Editing a nanobody against a Nudix hydrolase domain protein

The target, a Nudix hydrolase domain-containing protein from Vallitalea: MNIEFYDFLSDNDKLKFVVINARYKDEWIFVRHKERDTWEMPGGHIEKDEMPDKAAGRELYEETGAIDYKLIPICDYSVEIDGIKNYGRLYYADVVKLDDLGDFEIAEIMTKEELPTKLTYGEIIPILHKKIVSELELRDYKT

The starting nanobody (VHH): QVQLVESGGGLVQPGRSLRLSCAASGYSLDEANMAWYRQAPGKQRELVASIHVEDRTYYADSVKGRFTISRDNGKNTVYLQMNSLKPEDTAVYYCNVISLNYWGQGTQVTVSS

Structure prediction before any mutation:
Amino acid sequence: MNIEFYDFLSDNDKLKFVVINARYKDEWIFVRHKERDTWEMPGGHIEKDEMPDKAAGRELYEETGAIDYKLIPICDYSVEIDGIKNYGRLYYADVVKLDDLGDFEIAEIMTKEELPTKLTYGEIIPILHKKIVSELELRDYKT
Amino acid sequence: QVQLVESGGGLVQPGRSLRLSCAASGYSLDEANMAWYRQAPGKQRELVASIHVEDRTYYADSVKGRFTISRDNGKNTVYLQMNSLKPEDTAVYYCNVISLNYWGQGTQVTVSS
């Protein structure tokens, strides 16, 4: 497994995923899919002909019910596993308001100051989370 | 490239109606998270209404039952129908594509006798 970070790629057609590290009332939002007992950051696939920022907003709403937020693109990343390399865009979201209108595929959301112990992508998520946090500190964002 | 053009504001008497429009160019509003915000003098900007995937909607408590957000994908336009207007609704109203954090000039709504 190899993870690389980029300043935003010039070719958005390479991007398959968006991942949003979302903060609400000074805690991070994590989601649990109905079929799992593990936690992950909000995110998902970019749809055909969809701008990455649109996909990020769509996934954030569908998975958490966020209806009032500021979405900030952070950087691009790649993950290579078994010779297959996939690209995504990382976002920070400063969420002001959540609605009860969550995605039916998501069984539960929670908020925590620290990463949950049971992560769906146990080696990937901590690396992405740390990258987003460090970028926010460099940019002097108040979370 | 992306432009939002807000219109339909004005001066009206209490109890009357206005319809605000937000037309987009360079960006498809289909399945976009769209919102109307307002800012009264000396107050912070607040969310009024939003429309999301499958046209699911949210309304602030202060406008529930009086305001309706809707979208016309054929015209690439979002509307805010404002009925039974009150002086407390006086504000500059802003259309926003939430994920883009883009703020236009806004349109003034003034409700006074």

The site spans a target helix bearing D53, K54, G57, R58, Y61 and E62, a strand running from I67 to L71, and neighbours including M51, K97 and D99. Numbering runs sequentially along each chain and follows no antibody scheme. All structures and binding effects here are computed; none has been measured. Each mutant is compared with the reference, the best design so far, which at first is the starting nanobody.

1. Problem: What does Y58D, in the binder's CDR2, do to the complex? Solution: The mutant scores far below the reference. The tyrosine packs against the target's I67, K97 and D99, whereas the aspartate mutant cannot be placed with confidence. The edit probably both strips away a broad packing surface and brings negative charge near the target's D99.

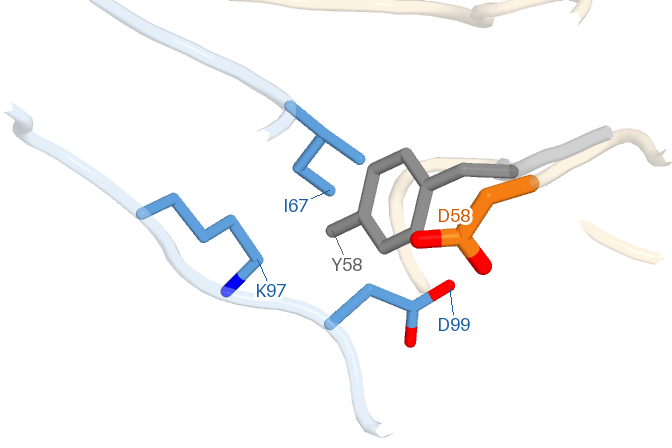
Y58D overlaid on the reference pose beside target I67, K97 and D99, with the old side chain gray, the new one orange and target residues blue. Here and below, any dashes link polar atoms that lie close in one sampled model; the discussion ignores those that don't recur across predictions.

2. Problem: How does V53W, also in CDR2, fare? Solution: The modelled interface deteriorates sharply. Valine rests against R58, Y61 and E62 on the target helix, and with tryptophan no reliable pose emerges. The large indole may simply have no room there.

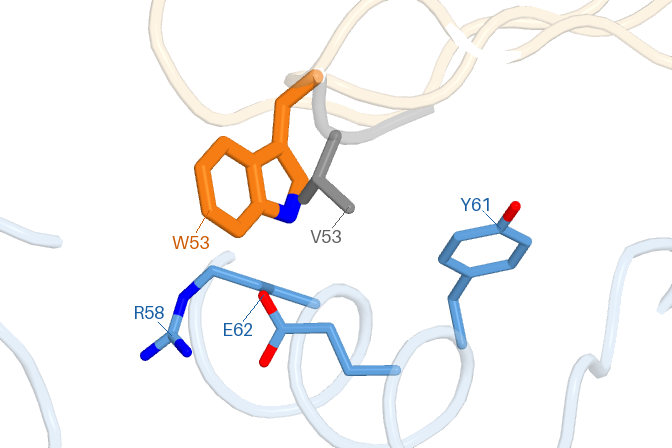
V53W overlaid on the reference pose, with target R58, Y61 and E62.

3. Problem: What follows from N33F in CDR1? Solution: This mutant is a poorer predicted binder. Asparagine hydrogen-bonds to the target's Y69 and to the backbone of its G57. A phenyl ring can form neither bond, which may be why the mutant's placement is uncertain.

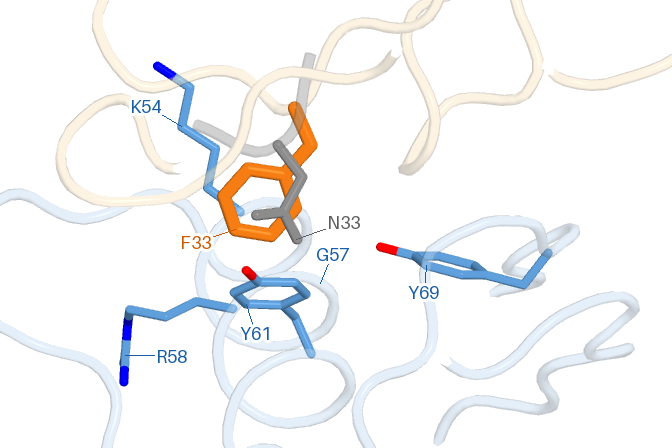
N33F with target K54, G57, R58, Y61 and Y69.

4. Problem: And N33D, at the same position? Solution: It is predicted to destabilize the complex greatly, leaving no dependable pose. Aspartate has nearly the shape of asparagine, but its charged side chain cannot donate a hydrogen bond. If the amide donates to the carbonyl of target G57, that would account for both this result and the phenylalanine one.

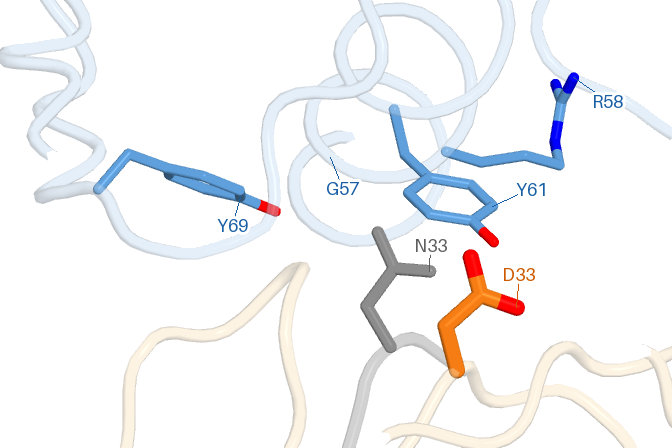
N33D with target G57, R58, Y61 and Y69.

5. Problem: What is the effect of Y27H in CDR1? Solution: The mutant falls well below the reference. Tyrosine lies against the target's M51 and K54, while the histidine version has no trustworthy binding mode. A smaller, more polar ring probably covers methionine and the hydrocarbon stem of lysine less well.

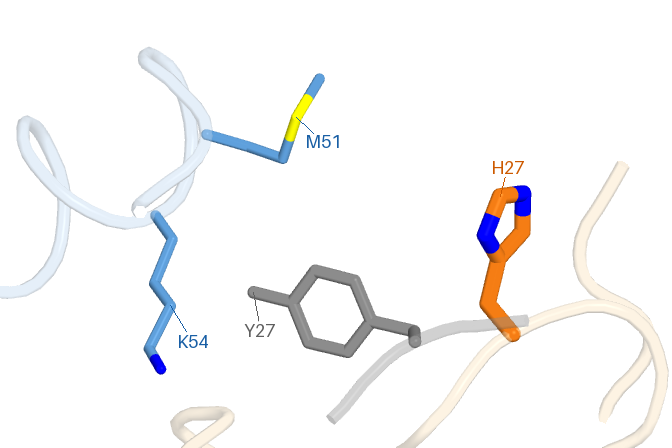
Y27H with target M51 and K54.

6. Problem: How does H52L in CDR2 compare with the reference? Solution: It is a much poorer predicted binder. Histidine packs against the target's Y61 and I67, and with leucine the model cannot settle on a pose. Hydrophobicity alone seems insufficient here, perhaps because a branched chain cannot copy the fit of a flat ring.

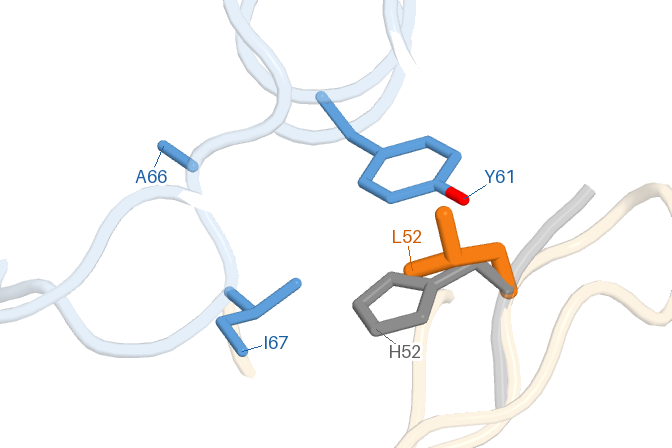
H52L overlaid on the reference pose, with target Y61, A66 and I67.

7. Problem: What happens with S99A in CDR3? Solution: The modelled interface deteriorates markedly. Serine only grazes the target's D53, K54, G57, Y69 and L71, yet removing its hydroxyl leaves the pose in doubt. These light contacts do not explain so large an effect.

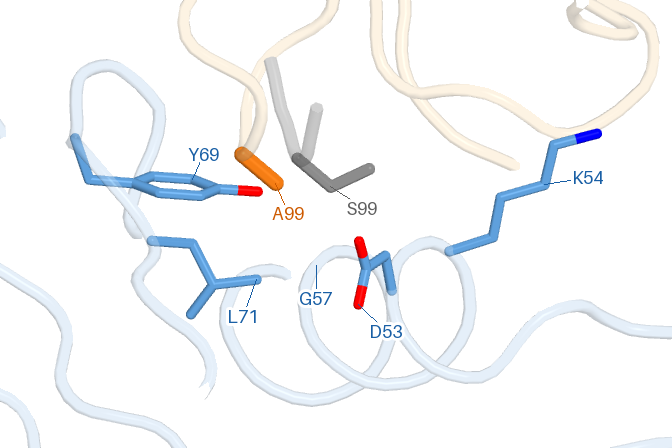
S99A with target D53, K54, G57, Y69 and L71.

8. Problem: What does H52N do in CDR2? Solution: This mutant scores far below the reference and has no convincing pose. Asparagine keeps some of histidine's polarity but lacks the ring that meets target Y61 and I67. Taken with leucine, it suggests that the ring's shape matters more than being simply polar or nonpolar.

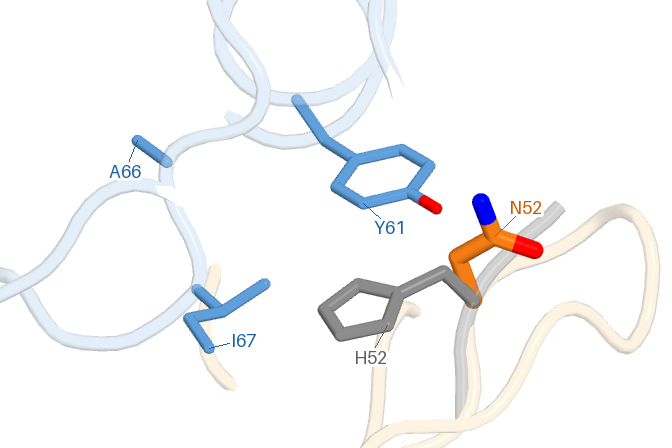
H52N overlaid on the reference pose, with target Y61, A66 and I67.

9. Problem: How does the complex respond to Y58L in CDR2? Solution: The edit is predicted to destabilize it strongly, and the binder's placement becomes unreliable. Leucine is uncharged, so repulsion cannot be the whole story at this position. Like aspartate, it lacks the long aromatic side chain that reaches target I67, K97 and D99, the likelier common cause.

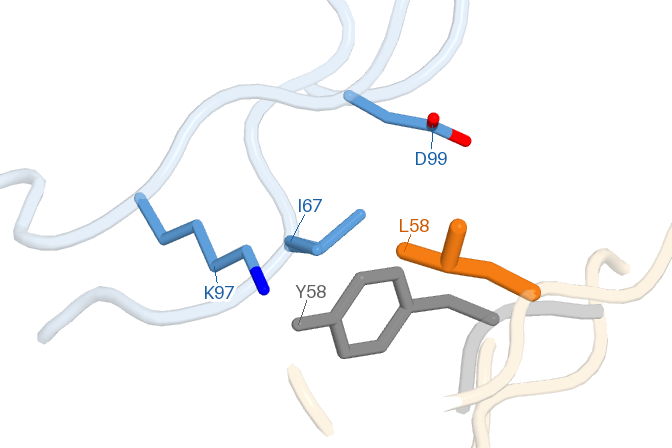
Y58L with target I67, K97 and D99.

10. Problem: Where does S99T in CDR3 leave the design? Solution: It scores far below the reference, without a credible pose. Threonine retains the hydroxyl but adds a branching methyl, which might crowd the target helix and strand that serine brushes. Since alanine also does badly, crowding can be only part of the explanation.

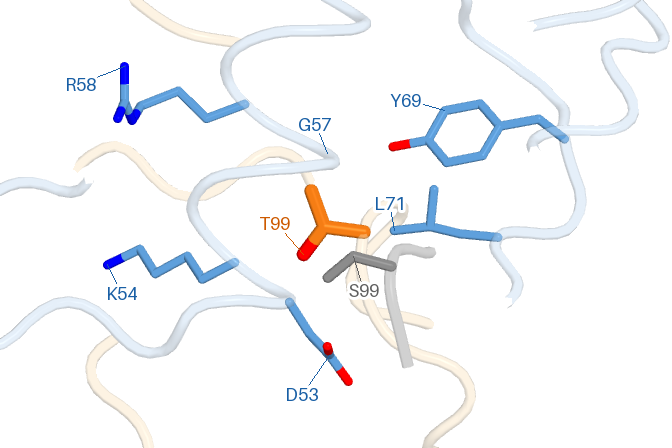
S99T with target D53, K54, G57, R58, Y69 and L71.

11. Problem: What comes of A32L in CDR1? Solution: The mutant is a poorer predicted binder. Alanine makes only glancing contact with target K54, and the leucine version cannot be positioned reliably. The extra bulk may disturb the loop, whose S28 and D30 backbone groups hydrogen-bond to that lysine.

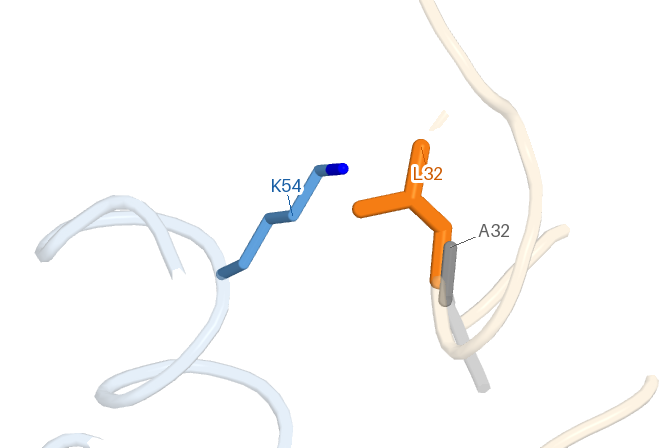
A32L with target K54.

12. Problem: What about S99Y in CDR3? Solution: The modelled interface deteriorates severely, and no firm pose is found. Serine sits close to both the target helix and the strand carrying Y69 and L71, a space that is probably too narrow for an aromatic ring.

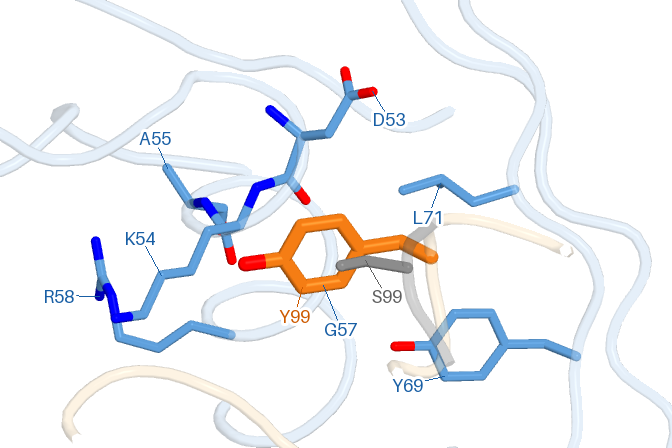
S99Y overlaid on the reference pose, with target D53, K54, A55, G57, R58, Y69 and L71.

13. Problem: What does V53P do in CDR2? Solution: The mutant scores above the reference and takes its place. Proline keeps valine's packing against target R58 and Y61 while giving up the contact with E62, so added contacts do not explain the gain. Unlike tryptophan it is compact, and its ring may steady the loop in a suitable shape.

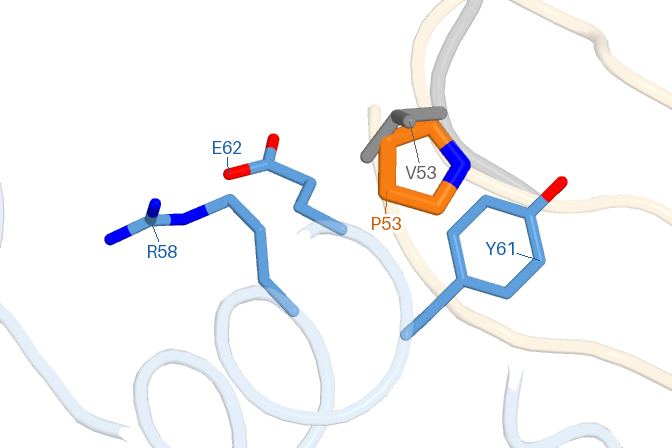
V53P with target R58, Y61 and E62.

14. Problem: With V53P in place, how does S99K in CDR3 fare? Solution: It is predicted to destabilize the complex, so the reference stands. The binder adopts a different pose. Instead of serine's light contacts at the site, lysine forms a salt bridge with target D140 and a hydrogen bond to the backbone of target Y141. Attractive new contacts evidently need not make a better interface when the whole binder moves to form them.

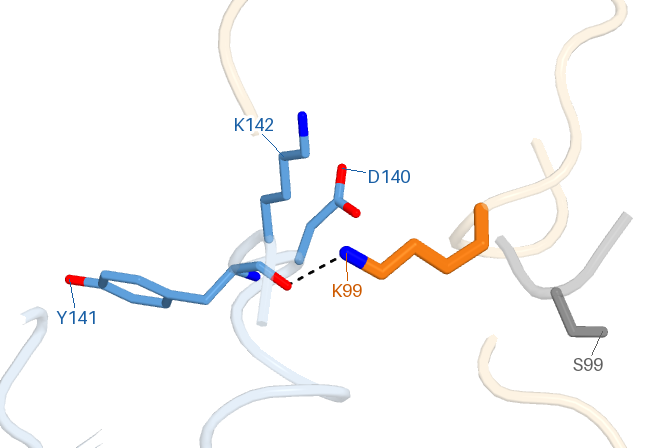
S99K with target D140, Y141 and K142, the old binder overlaid on the new pose.

15. Problem: What is the effect of I98P in CDR3? Solution: The modelled interface improves, and the reference now carries V53P and I98P. Proline packs against target Y69, as isoleucine does, so the contacts alone do not account for the result. Proline often sits well on aromatic rings, and its restricted backbone may help shape CDR3.

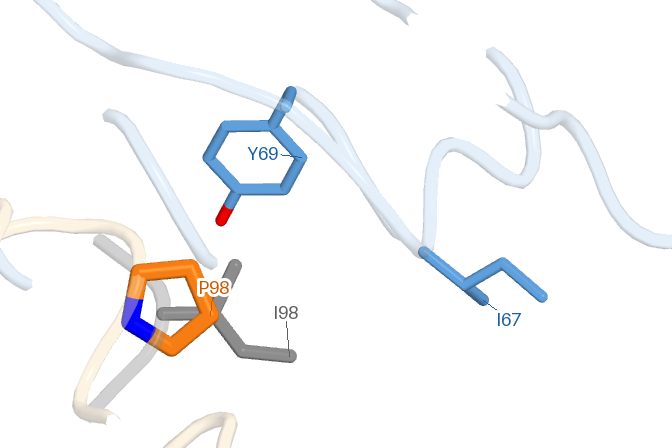
I98P with target I67 and Y69.

16. Problem: On this background, what does S99G do in CDR3? Solution: The mutant is a better predicted binder and becomes the reference. Where serine only skims the surface, glycine makes backbone-to-backbone hydrogen bonds with target Y69 and L71, and the binder's L100 gains packing against L71. In exchange, binder N33 loses its bond to Y69, and framework Y37 loses its bond and packing with target D68. Having no side chain probably lets the loop draw up to the strand, which even alanine might obstruct. The prolines may also contribute, as glycine is tested only alongside them.

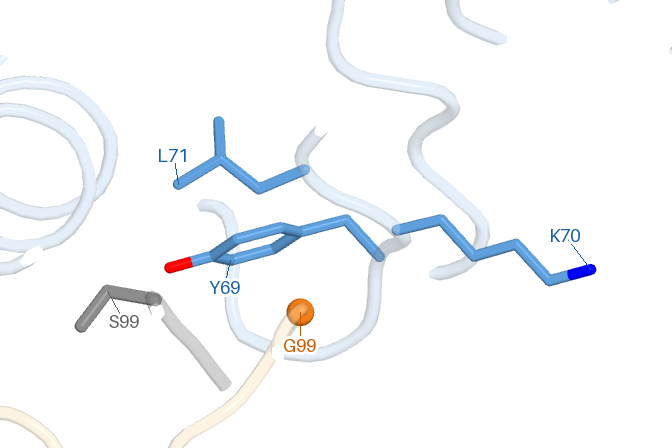
S99G with target Y69, K70 and L71, the old binder overlaid on the new pose.

17. Problem: How does N33D in CDR1 behave in the reference carrying V53P, I98P and S99G? Solution: Once again it scores far below the reference, with no secure pose. Asparagine here bonds to the backbone of target G57 but no longer to Y69. That points to the G57 bond, or to a poor tolerance of charge, as the reason aspartate does not suit the position.

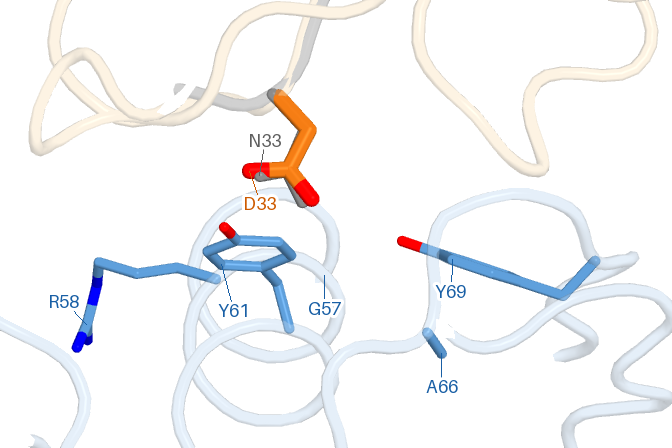
N33D overlaid on the reference pose, with target G57, R58, Y61, A66 and Y69.

18. Problem: What does E31G change in CDR1? Solution: The mutant scores about level with the reference and is not adopted. Glutamate and glycine both make only marginal contact with target K54 and R58, suggesting that the acidic side chain adds little despite those basic neighbours. Binder Y37 regains its hydrogen bond to target D68, with no clear net benefit.

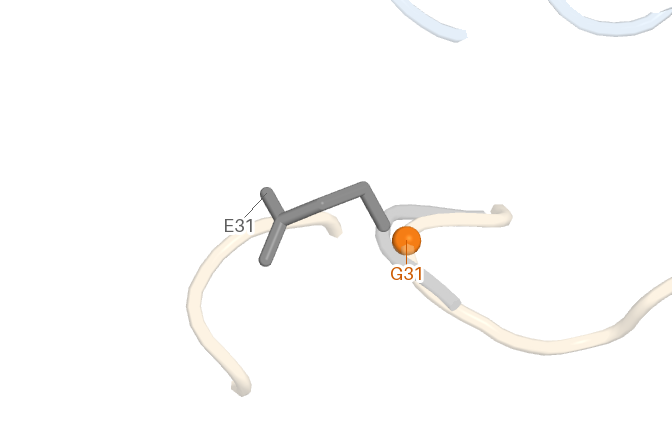
E31G, with no target residue close enough to be drawn.

The best design overall carries V53P, I98P and S99G. It is a far better predicted binder than the starting nanobody, and its interface is modelled with confidence.

Its sequence: QVQLVESGGGLVQPGRSLRLSCAASGYSLDEANMAWYRQAPGKQRELVASIHPEDRTYYADSVKGRFTISRDNGKNTVYLQMNSLKPEDTAVYYCNVPGLNYWGQGTQVTVSS

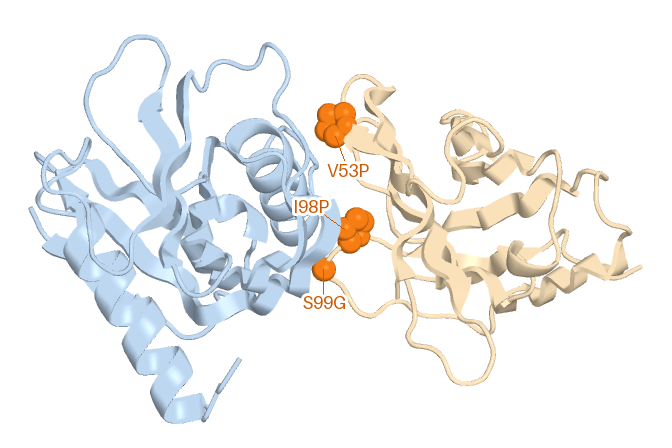
The whole final complex, with the target pale blue, the binder pale orange and side chains that differ from the start as orange spheres.

Along the target strand, the predictions favor close backbone pairing: glycine at binder position 99 bonding to target Y69 and L71, flanked by P98 against Y69 and L100 against target D53 and L71. Against the helix, they favor a compact proline at binder position 53 on target R58 and Y61, and a neutral amide at 33 bonding to the backbone of target G57.

They also favor keeping the binder's rings: Y27 on target M51 and K54, H52 on Y61 and I67, and Y58 on I67 and K97. Target K54 is further held by the backbone of binder S28 and D30 and by the small A32. Binder L47 packs against target I67 and D68, and binder R56 against Y61, G102 and F104, although no edit tests these two positions.

The predictions argue against bulky replacements at binder positions 32, 33, 53 and 99, and even alanine or threonine at 99. They also disfavor aspartate at 33 or 58, and smaller or nonaromatic substitutes for the rings at 27, 52 and 58. What this target appears to want is a close fit, with compact residues where the loops approach it and rings covering the patches alongside.